The target is a halobacterial output domain-containing protein from Haloferax, and the sequence shown may be a single domain of it. The site comprises a largely nonpolar helical surface, a neighboring strand and the adjoining loops.

Target sequence: MPESTSQHKVPPQHGVSAAVVRAVADREGVDPTDLNPQLYDAIDPDALDTLLSATSTDARSSVTVVFEYAGYDIVVGSDGTLAVN

Starting minibinder, 92 residues: SEEEEREEKRIKLLKKIVPDFPGSGEATELAQALSERVAEYFKEKKKPITKKELEELLEEVAEEKGASEESAEDVFEIMVIILEPLGLLKED

Predicted complex (target, then binder):
């Protein structure tokens, strides 16, 4: 199957950090529980989830978090955007 | 300690946050400049910032950038929203 550099909308119920891990695990072809390195080595997943939940809403401002994880460039936004490059 | 390690990770997370105001390049530039100054505050002080201290930093940066009071009010709001969930904002 071709790998794609696709953007996903994060489901509200699972949180952004879980979505990042699943997206990267899918790219690696592994179960999320087998993924190395673990997300918390790159970024505090609870803080990321709380921040993006707190800043999701108003059209006048938005927040984006940009970081490296497992060899990928990760972009997550308060609008629910997730990019794995 | 684990507490110090967690706080250091949250301060590093702050540096990865990119605030944006799609309708105002002035507010966007101000927000990003303030975020940098706030990150420097945490690196030096190693403790949460108060709203008064945040206002003082914002006034300084807004003057440097020639930003309007309207932009400064918008930026203050988003910075509070960013800092509270990180546990980096303290009452005066």
């Amino acid at each position: 199957m071709p790998e794609s550099t696709s953007q996903h909308k994060v489901p509200p119920q699972h949180g952004v950090s879980a979505a990042v891990v699943r997206a990267v695990a899918d790219r690696e072809g592994v179960d999320p529980t087998d993924l190395n390195p673990q997300l918390y080595d790159a970024i505090d997943p609870d803080a990321l989830d709380t921040l993006l939940s707190a800043t999701s809403t108003d059209a006048r401002s938005s927040v984006t978090v940009v970081f490296e994880y497992a060899g990928y460039d990760i972009v997550v936004g308060s609008d629910g955007t997730l990019a794995v490059n | 300690s684990e507490e110090e390690e967690r706080e250091e990770k949250r301060i590093k997370l702050l540096k990865k946050i990119v605030p944006d105001f799609p309708g105002s390049g002035e507010a966007t530039e101000l927000a990003q400049a303030l975020s940098e100054r706030v990150a420097e505050y945490f690196k030096e002080k190693k403790k949460p910032i108060t709203k008064k201290e945040l206002e003082e930093l914002l006034e300084e940066v807004a003057e440097e950038k020639g930003a309007s009071e309207e932009s400064a009010e918008d930026v203050f709001e988003i910075m509070v929203i960013i800092l509270e969930p990180l546990g980096l904002l303290k009452e005066d």

All structures and binding outcomes here are computed predictions, and none comes from an assay.

At the start, binder Lys16, Val18 and Asp20 pair backbone to backbone with target Val66, Thr64 and Ser62. On the binder's first helix, Arg10 forms a salt bridge with target Asp44, and Leu13 rests against target Ile43 and Ala47. On its fourth helix, Asp74 pairs with target Arg60, while Ile78, Ile81, Ile82 and Pro85 cover the surface around target Leu51 and Val63. Each step modifies the parent, the best design so far, and is compared with it.

Step 1, V18I+E77D+L86Y, is predicted to bind far more weakly. In the parent, Val18 pairs with target Thr64, while Glu77 and Leu86 on the fourth helix only graze target Arg60 and Ala47. The variant cannot be placed reliably, so no contact explains the loss.

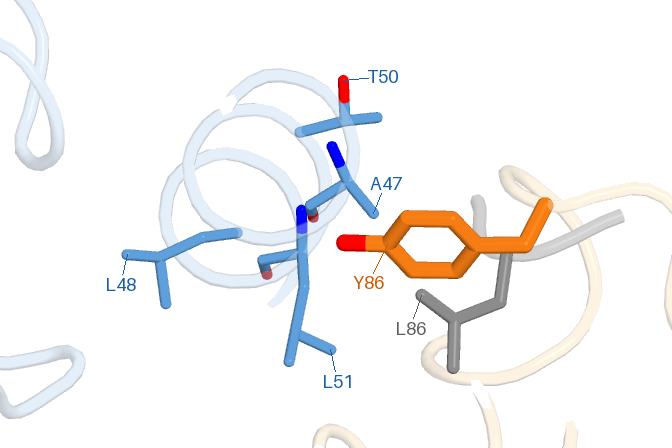
L86Y near target Ala47, Thr50 and Leu51, with the variant overlaid on the parent's pose, the old side chain gray, the new one orange and target residues blue. The close-ups each come from a single predicted structure, whose polar contacts are dashed; some don't hold up in repeat predictions, and the text doesn't count them.

Step 2 introduces K16V+P22W+E77A, and predicted affinity is much lower. Binder Lys16 lies against target Phe67 in the parent, whereas loop residue Pro22 and helical Glu77 make only glancing contact near target Arg60. A short valine might not reach Phe67, but the new binding mode is too uncertain to tell.

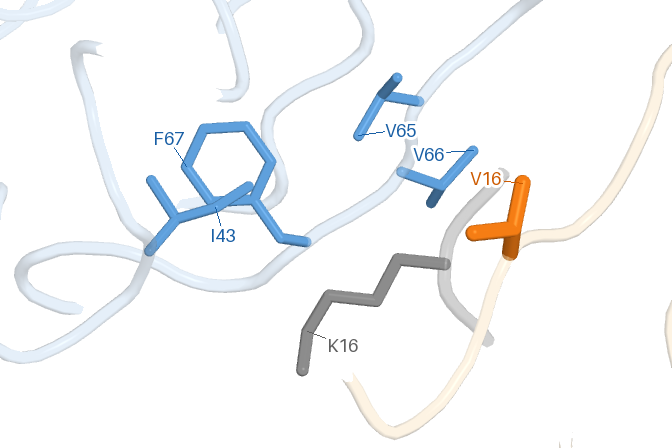
K16V near target Val66 and Phe67, with the variant overlaid on the parent's pose.

In step 3, L13F+V18E+I82F is predicted to destabilize the complex. Aromatic rings replace binder Leu13, which meets target Ile43 and Ala47, and binder Ile82, which meets target Leu51 and Val63, while the pairing strand gains a charge. Crowding is plausible, though there is no dependable pose to confirm it.

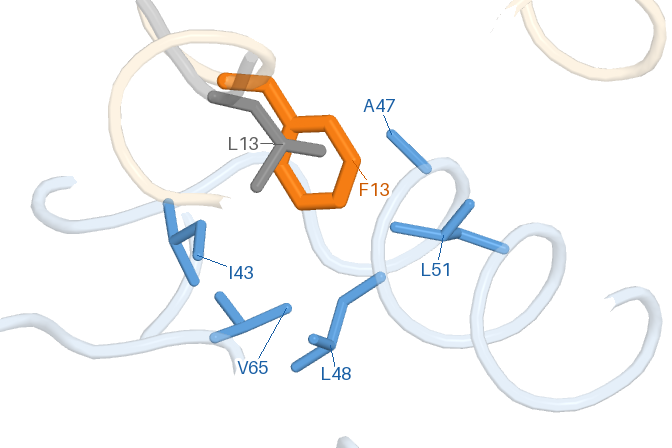
L13F among target Ile43, Ala47, Leu48, Leu51 and Val65.

Step 4, P19G+D20S+D74R, is predicted to bind much worse. Glycine may loosen the binder strand that pairs with target Ser62, and Arg74 puts a positive charge where aspartate forms a salt bridge with target Arg60. Both explanations are inferences, since the variant finds no well-defined position on the target.

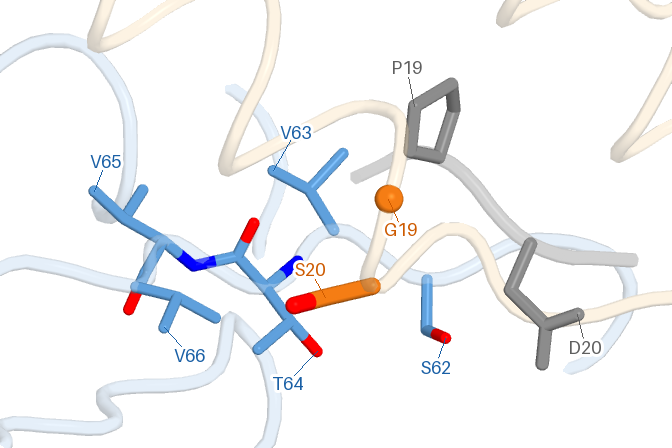
P19G and D20S beside target Ser62 to Val66, with the variant overlaid on the parent's pose.

With R10K+L13I in step 5, predicted affinity is about unchanged. Binder Lys10 keeps neither arginine's salt bridge to target Asp44 nor its contact with target Ala47. Binder Ile13 retains target Ile43 and trades Ala47 for Asp44. The salt bridge seems dispensable in this combination, and the starting design remains the parent.

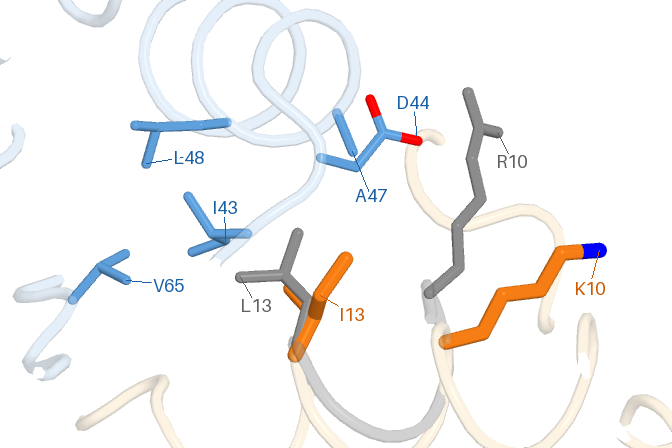
R10K and L13I with target Ile43, Asp44 and Ala47.

Step 6, L13W+D74R, is predicted to bind more weakly. Binder Trp13 reaches target Leu48, Leu51 and Val65 as well as Ile43, but binder Arg74 loses the salt bridge to target Arg60. Also lost are the hydrogen bond from binder Lys9 to target Tyr40 and the contact of binder Ile81 with target Thr55. The ring's wider reach apparently does not compensate.

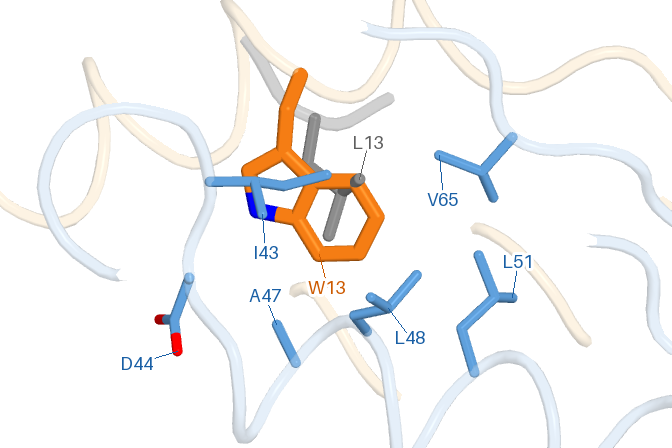
L13W among target Ile43, Leu48, Leu51 and Val65.

Step 7, P85A, is predicted to stabilize the complex greatly. Binder Ala85 touches target Thr50 and Leu51 just as proline does, and binder Ile78 shifts from target Ser61 to Thr55. These modest changes hardly explain so large a gain. Alanine restores a backbone amide hydrogen and favors helices, so it may help the fourth helix seat its nonpolar face. This variant becomes the parent.

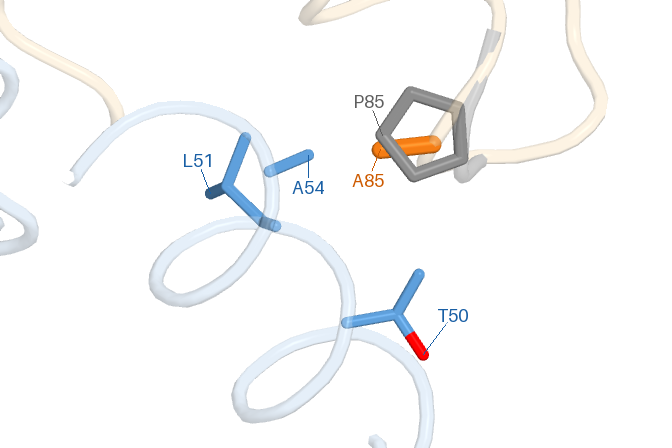
P85A beside target Thr50, Leu51 and Ala54.

In step 8, L13W alone is predicted to bind worse. Binder Trp13 keeps target Ile43 and Ala47 and adds Asp44 and Leu48. However, binder Ile82 parts from target Val63, and binder Ala85 from target Thr50. A bulky ring on the first helix may thus disturb the fit of the fourth.

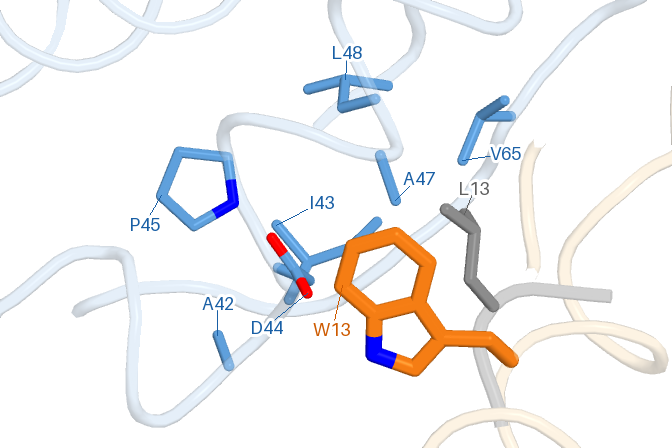
L13W with target Ile43, Asp44, Ala47 and Leu48.

Step 9 makes R6M+P22Q+I78V, and predicted affinity is lower. Binder Met6 and Gln22 only brush the target. Binder Val78, one carbon smaller than isoleucine, gives up firm contact with target Thr55 and Val63, and binder Ile82 also loses Val63. Looser packing is a possible cause, but no replacement is isolated.

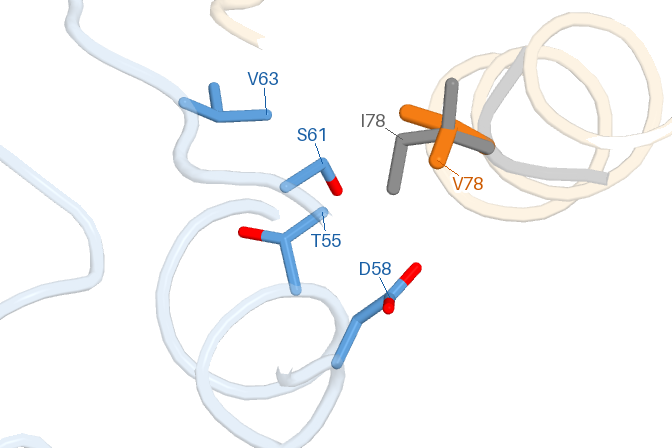
I78V near target Thr55, Asp58, Ser61 and Val63.

Step 10, R6K, is predicted to bind about as well as the parent. Neither side chain at this first-helix position engages the target consistently, and the charge is conserved. Binder Ile78 gains target Ser61 while binder Ile82 loses target Val63. The replacement is not kept.

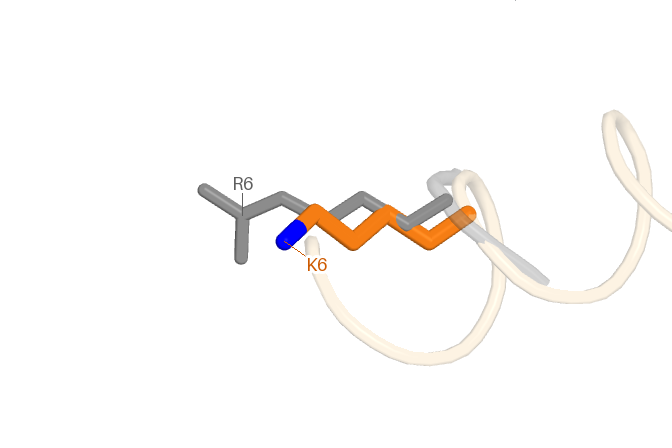
R6K, with no target residue close enough to draw.

In step 11, E8R+V18I is predicted to bind more tightly. Binder position 8, on the first helix, has no lasting target contact before or after, and Ile18 preserves the backbone bond to target Thr64. Binder Lys16 gains packing against target Val66, while binder Ile78 loses target Val63. The charge reversal may suit this acidic target, or isoleucine may support the strand. Both replacements are carried forward.

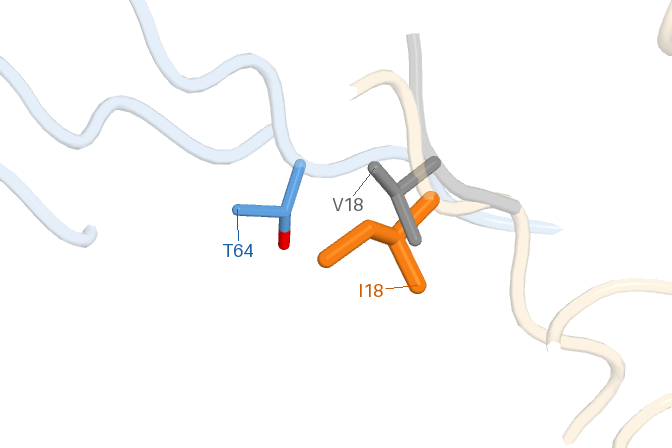
V18I opposite target Thr64.

Step 12, R10F, is predicted to destabilize the complex severely. In the current parent, Arg10 donates a hydrogen bond to the backbone of target Tyr40 and lies along target Ala42, Ile43 and Asp44. Phenylalanine cannot form that bond and holds no stable contact. Binder Glu77 also comes near the like-charged target Asp58. Since Lys10 disengages at little cost in step 5, lost contacts are probably only part of the explanation.

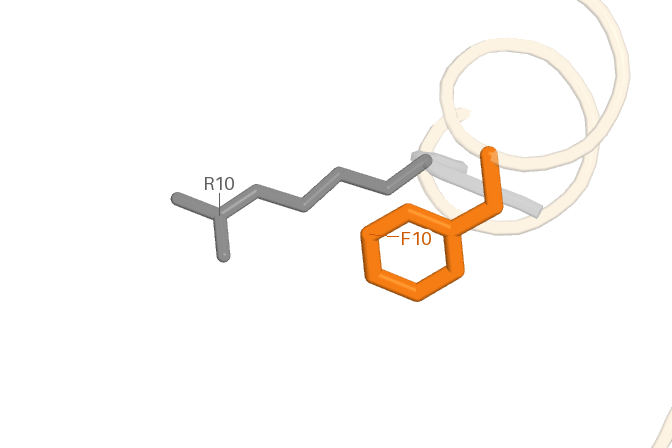
R10F, with the parent overlaid on the new pose and no target residue close enough to draw.

Step 13 introduces R10H+I17T+P19V, and predicted affinity is higher. Binder His10 hydrogen-bonds to target Asp44 and leans on Ala47. On the binder strand, Thr17 settles against target Val65, while Val19 stays as peripheral as proline. Binder Leu13 extends to target Leu51 and Val65, and binder Phe21 to target Arg60, although binder Lys16 loses its packing on target Val66. The gain may reflect a closer overall fit, and all three replacements enter the parent together.

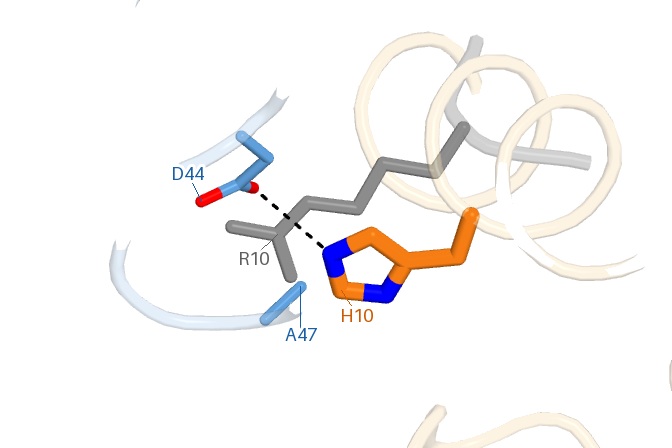
R10H with target Asp44 and Ala47, the parent overlaid on the new pose.

Step 14, L13W+K16Q, is predicted to bind far worse. Binder Gln16 retains the backbone bond to target Val66. Binder Trp13 trades target Leu51 for Leu48, and Leu51 now meets binder Ala85 and Leu86 instead of Ile82. As in step 8, tryptophan may unsettle the fourth helix, though glutamine could also contribute.

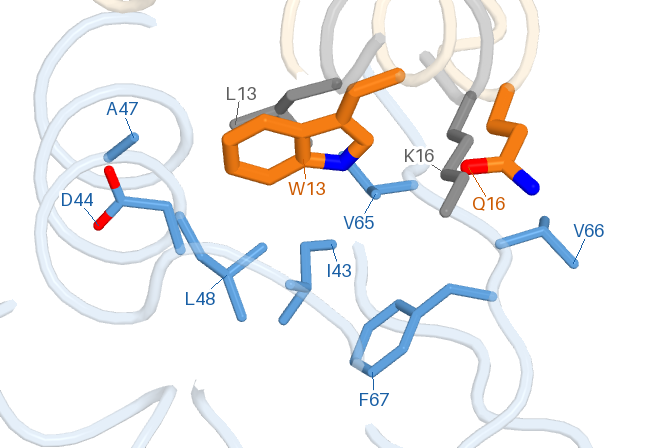
L13W and K16Q with target Ile43, Leu48, Val65 and Val66.

With L13Y+D20P+D74M in step 15, predicted affinity is much lower. No trustworthy complex emerges, but each replacement has a possible cost. Tyrosine brings bulk and a hydroxyl to a nonpolar patch, proline removes the backbone amide hydrogen opposite target Ser62, and methionine cannot form the salt bridge to target Arg60.

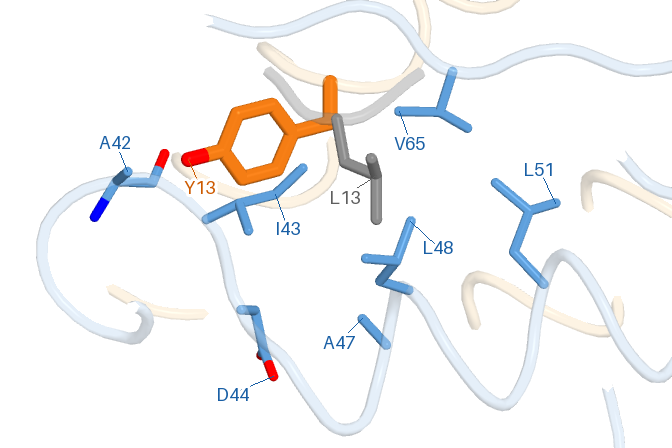
L13Y near target Ile43, Ala47, Leu51 and Val65, with the variant overlaid on the parent's pose.

Step 16, D20E+F21Y+I78V, leaves predicted affinity essentially level. Binder Glu20 keeps the backbone bond to target Ser62, and binder Tyr21 still rests on target Arg60 and Ser61. Binder Val78 again packs loosely, but here binder Ile82 picks up target Thr55 and Val63, which may compensate. The parent is retained.

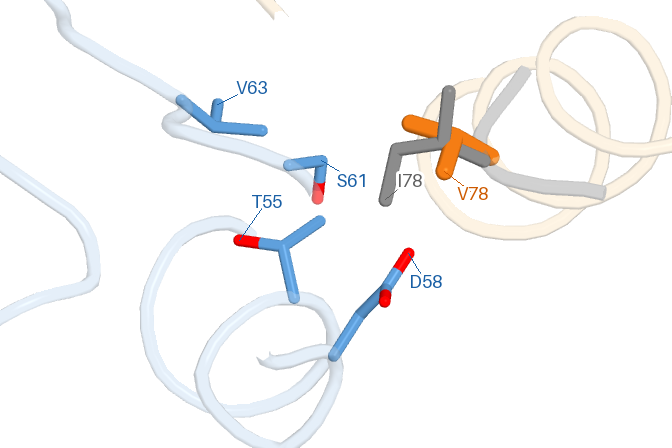
I78V with target Thr55, Asp58, Ser61 and Val63.

In step 17, K16H+L86F is predicted to bind more weakly. Binder His16 adds a hydrogen bond to the backbone of target Val66, and binder Phe86 presses on target Ala47 and Leu51. Binder Leu13 loses those same residues, suggesting that the ring competes for surface that is already well covered.

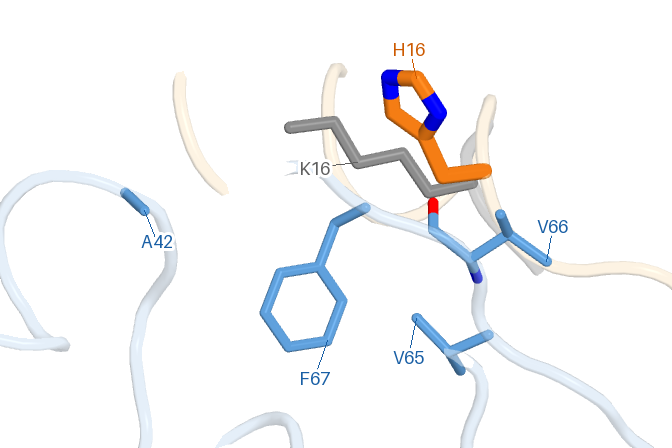
K16H beside target Val65, Val66 and Phe67.

The best design is that of step 13, which carries E8R+R10H+I17T+V18I+P19V+P85A. It is predicted to bind far more tightly than the start, with a confidently modelled interface.

Final sequence: SEEEERERKHIKLLKKTIVDFPGSGEATELAQALSERVAEYFKEKKKPITKKELEELLEEVAEEKGASEESAEDVFEIMVIILEALGLLKED

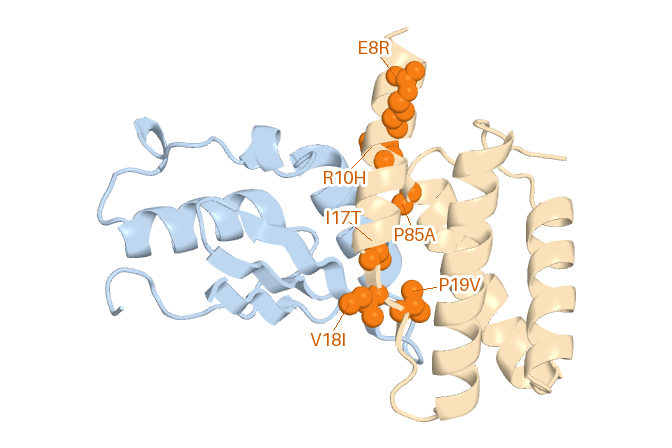
The final complex, with the target pale blue, the binder pale orange and side chains that differ from the start as orange spheres.

The predictions favor a binder that pairs its backbone at positions 16, 18 and 20 with target Val66, Thr64 and Ser62. The best design has beta-branched residues, which generally suit strands, at 17 to 19. Binder position 13 wants a medium aliphatic side chain, such as leucine against target Ile43, Ala47, Leu51 and Val65. Binder position 10 suits a polar or basic residue near target Asp44, with histidine in the best design.

On the binder's fourth helix, alanine in place of proline at 85, facing target Thr50, is the clearest single predicted gain. Binder isoleucines at 78, 81 and 82 cover target Leu51, Ala54, Thr55 and Val63, while an acid at binder position 74 and an aromatic ring at 21 engage target Arg60.

The predictions disfavor tryptophan at binder position 13 and phenylalanine at 10. Other aromatics at 13, 82 or 86, glycine at 19, proline at 20 and loss of the acid at 74 also accompany weaker predicted binding, though only in combination with other replacements. Larger side chains that gain contacts by displacing those of their neighbors are best avoided.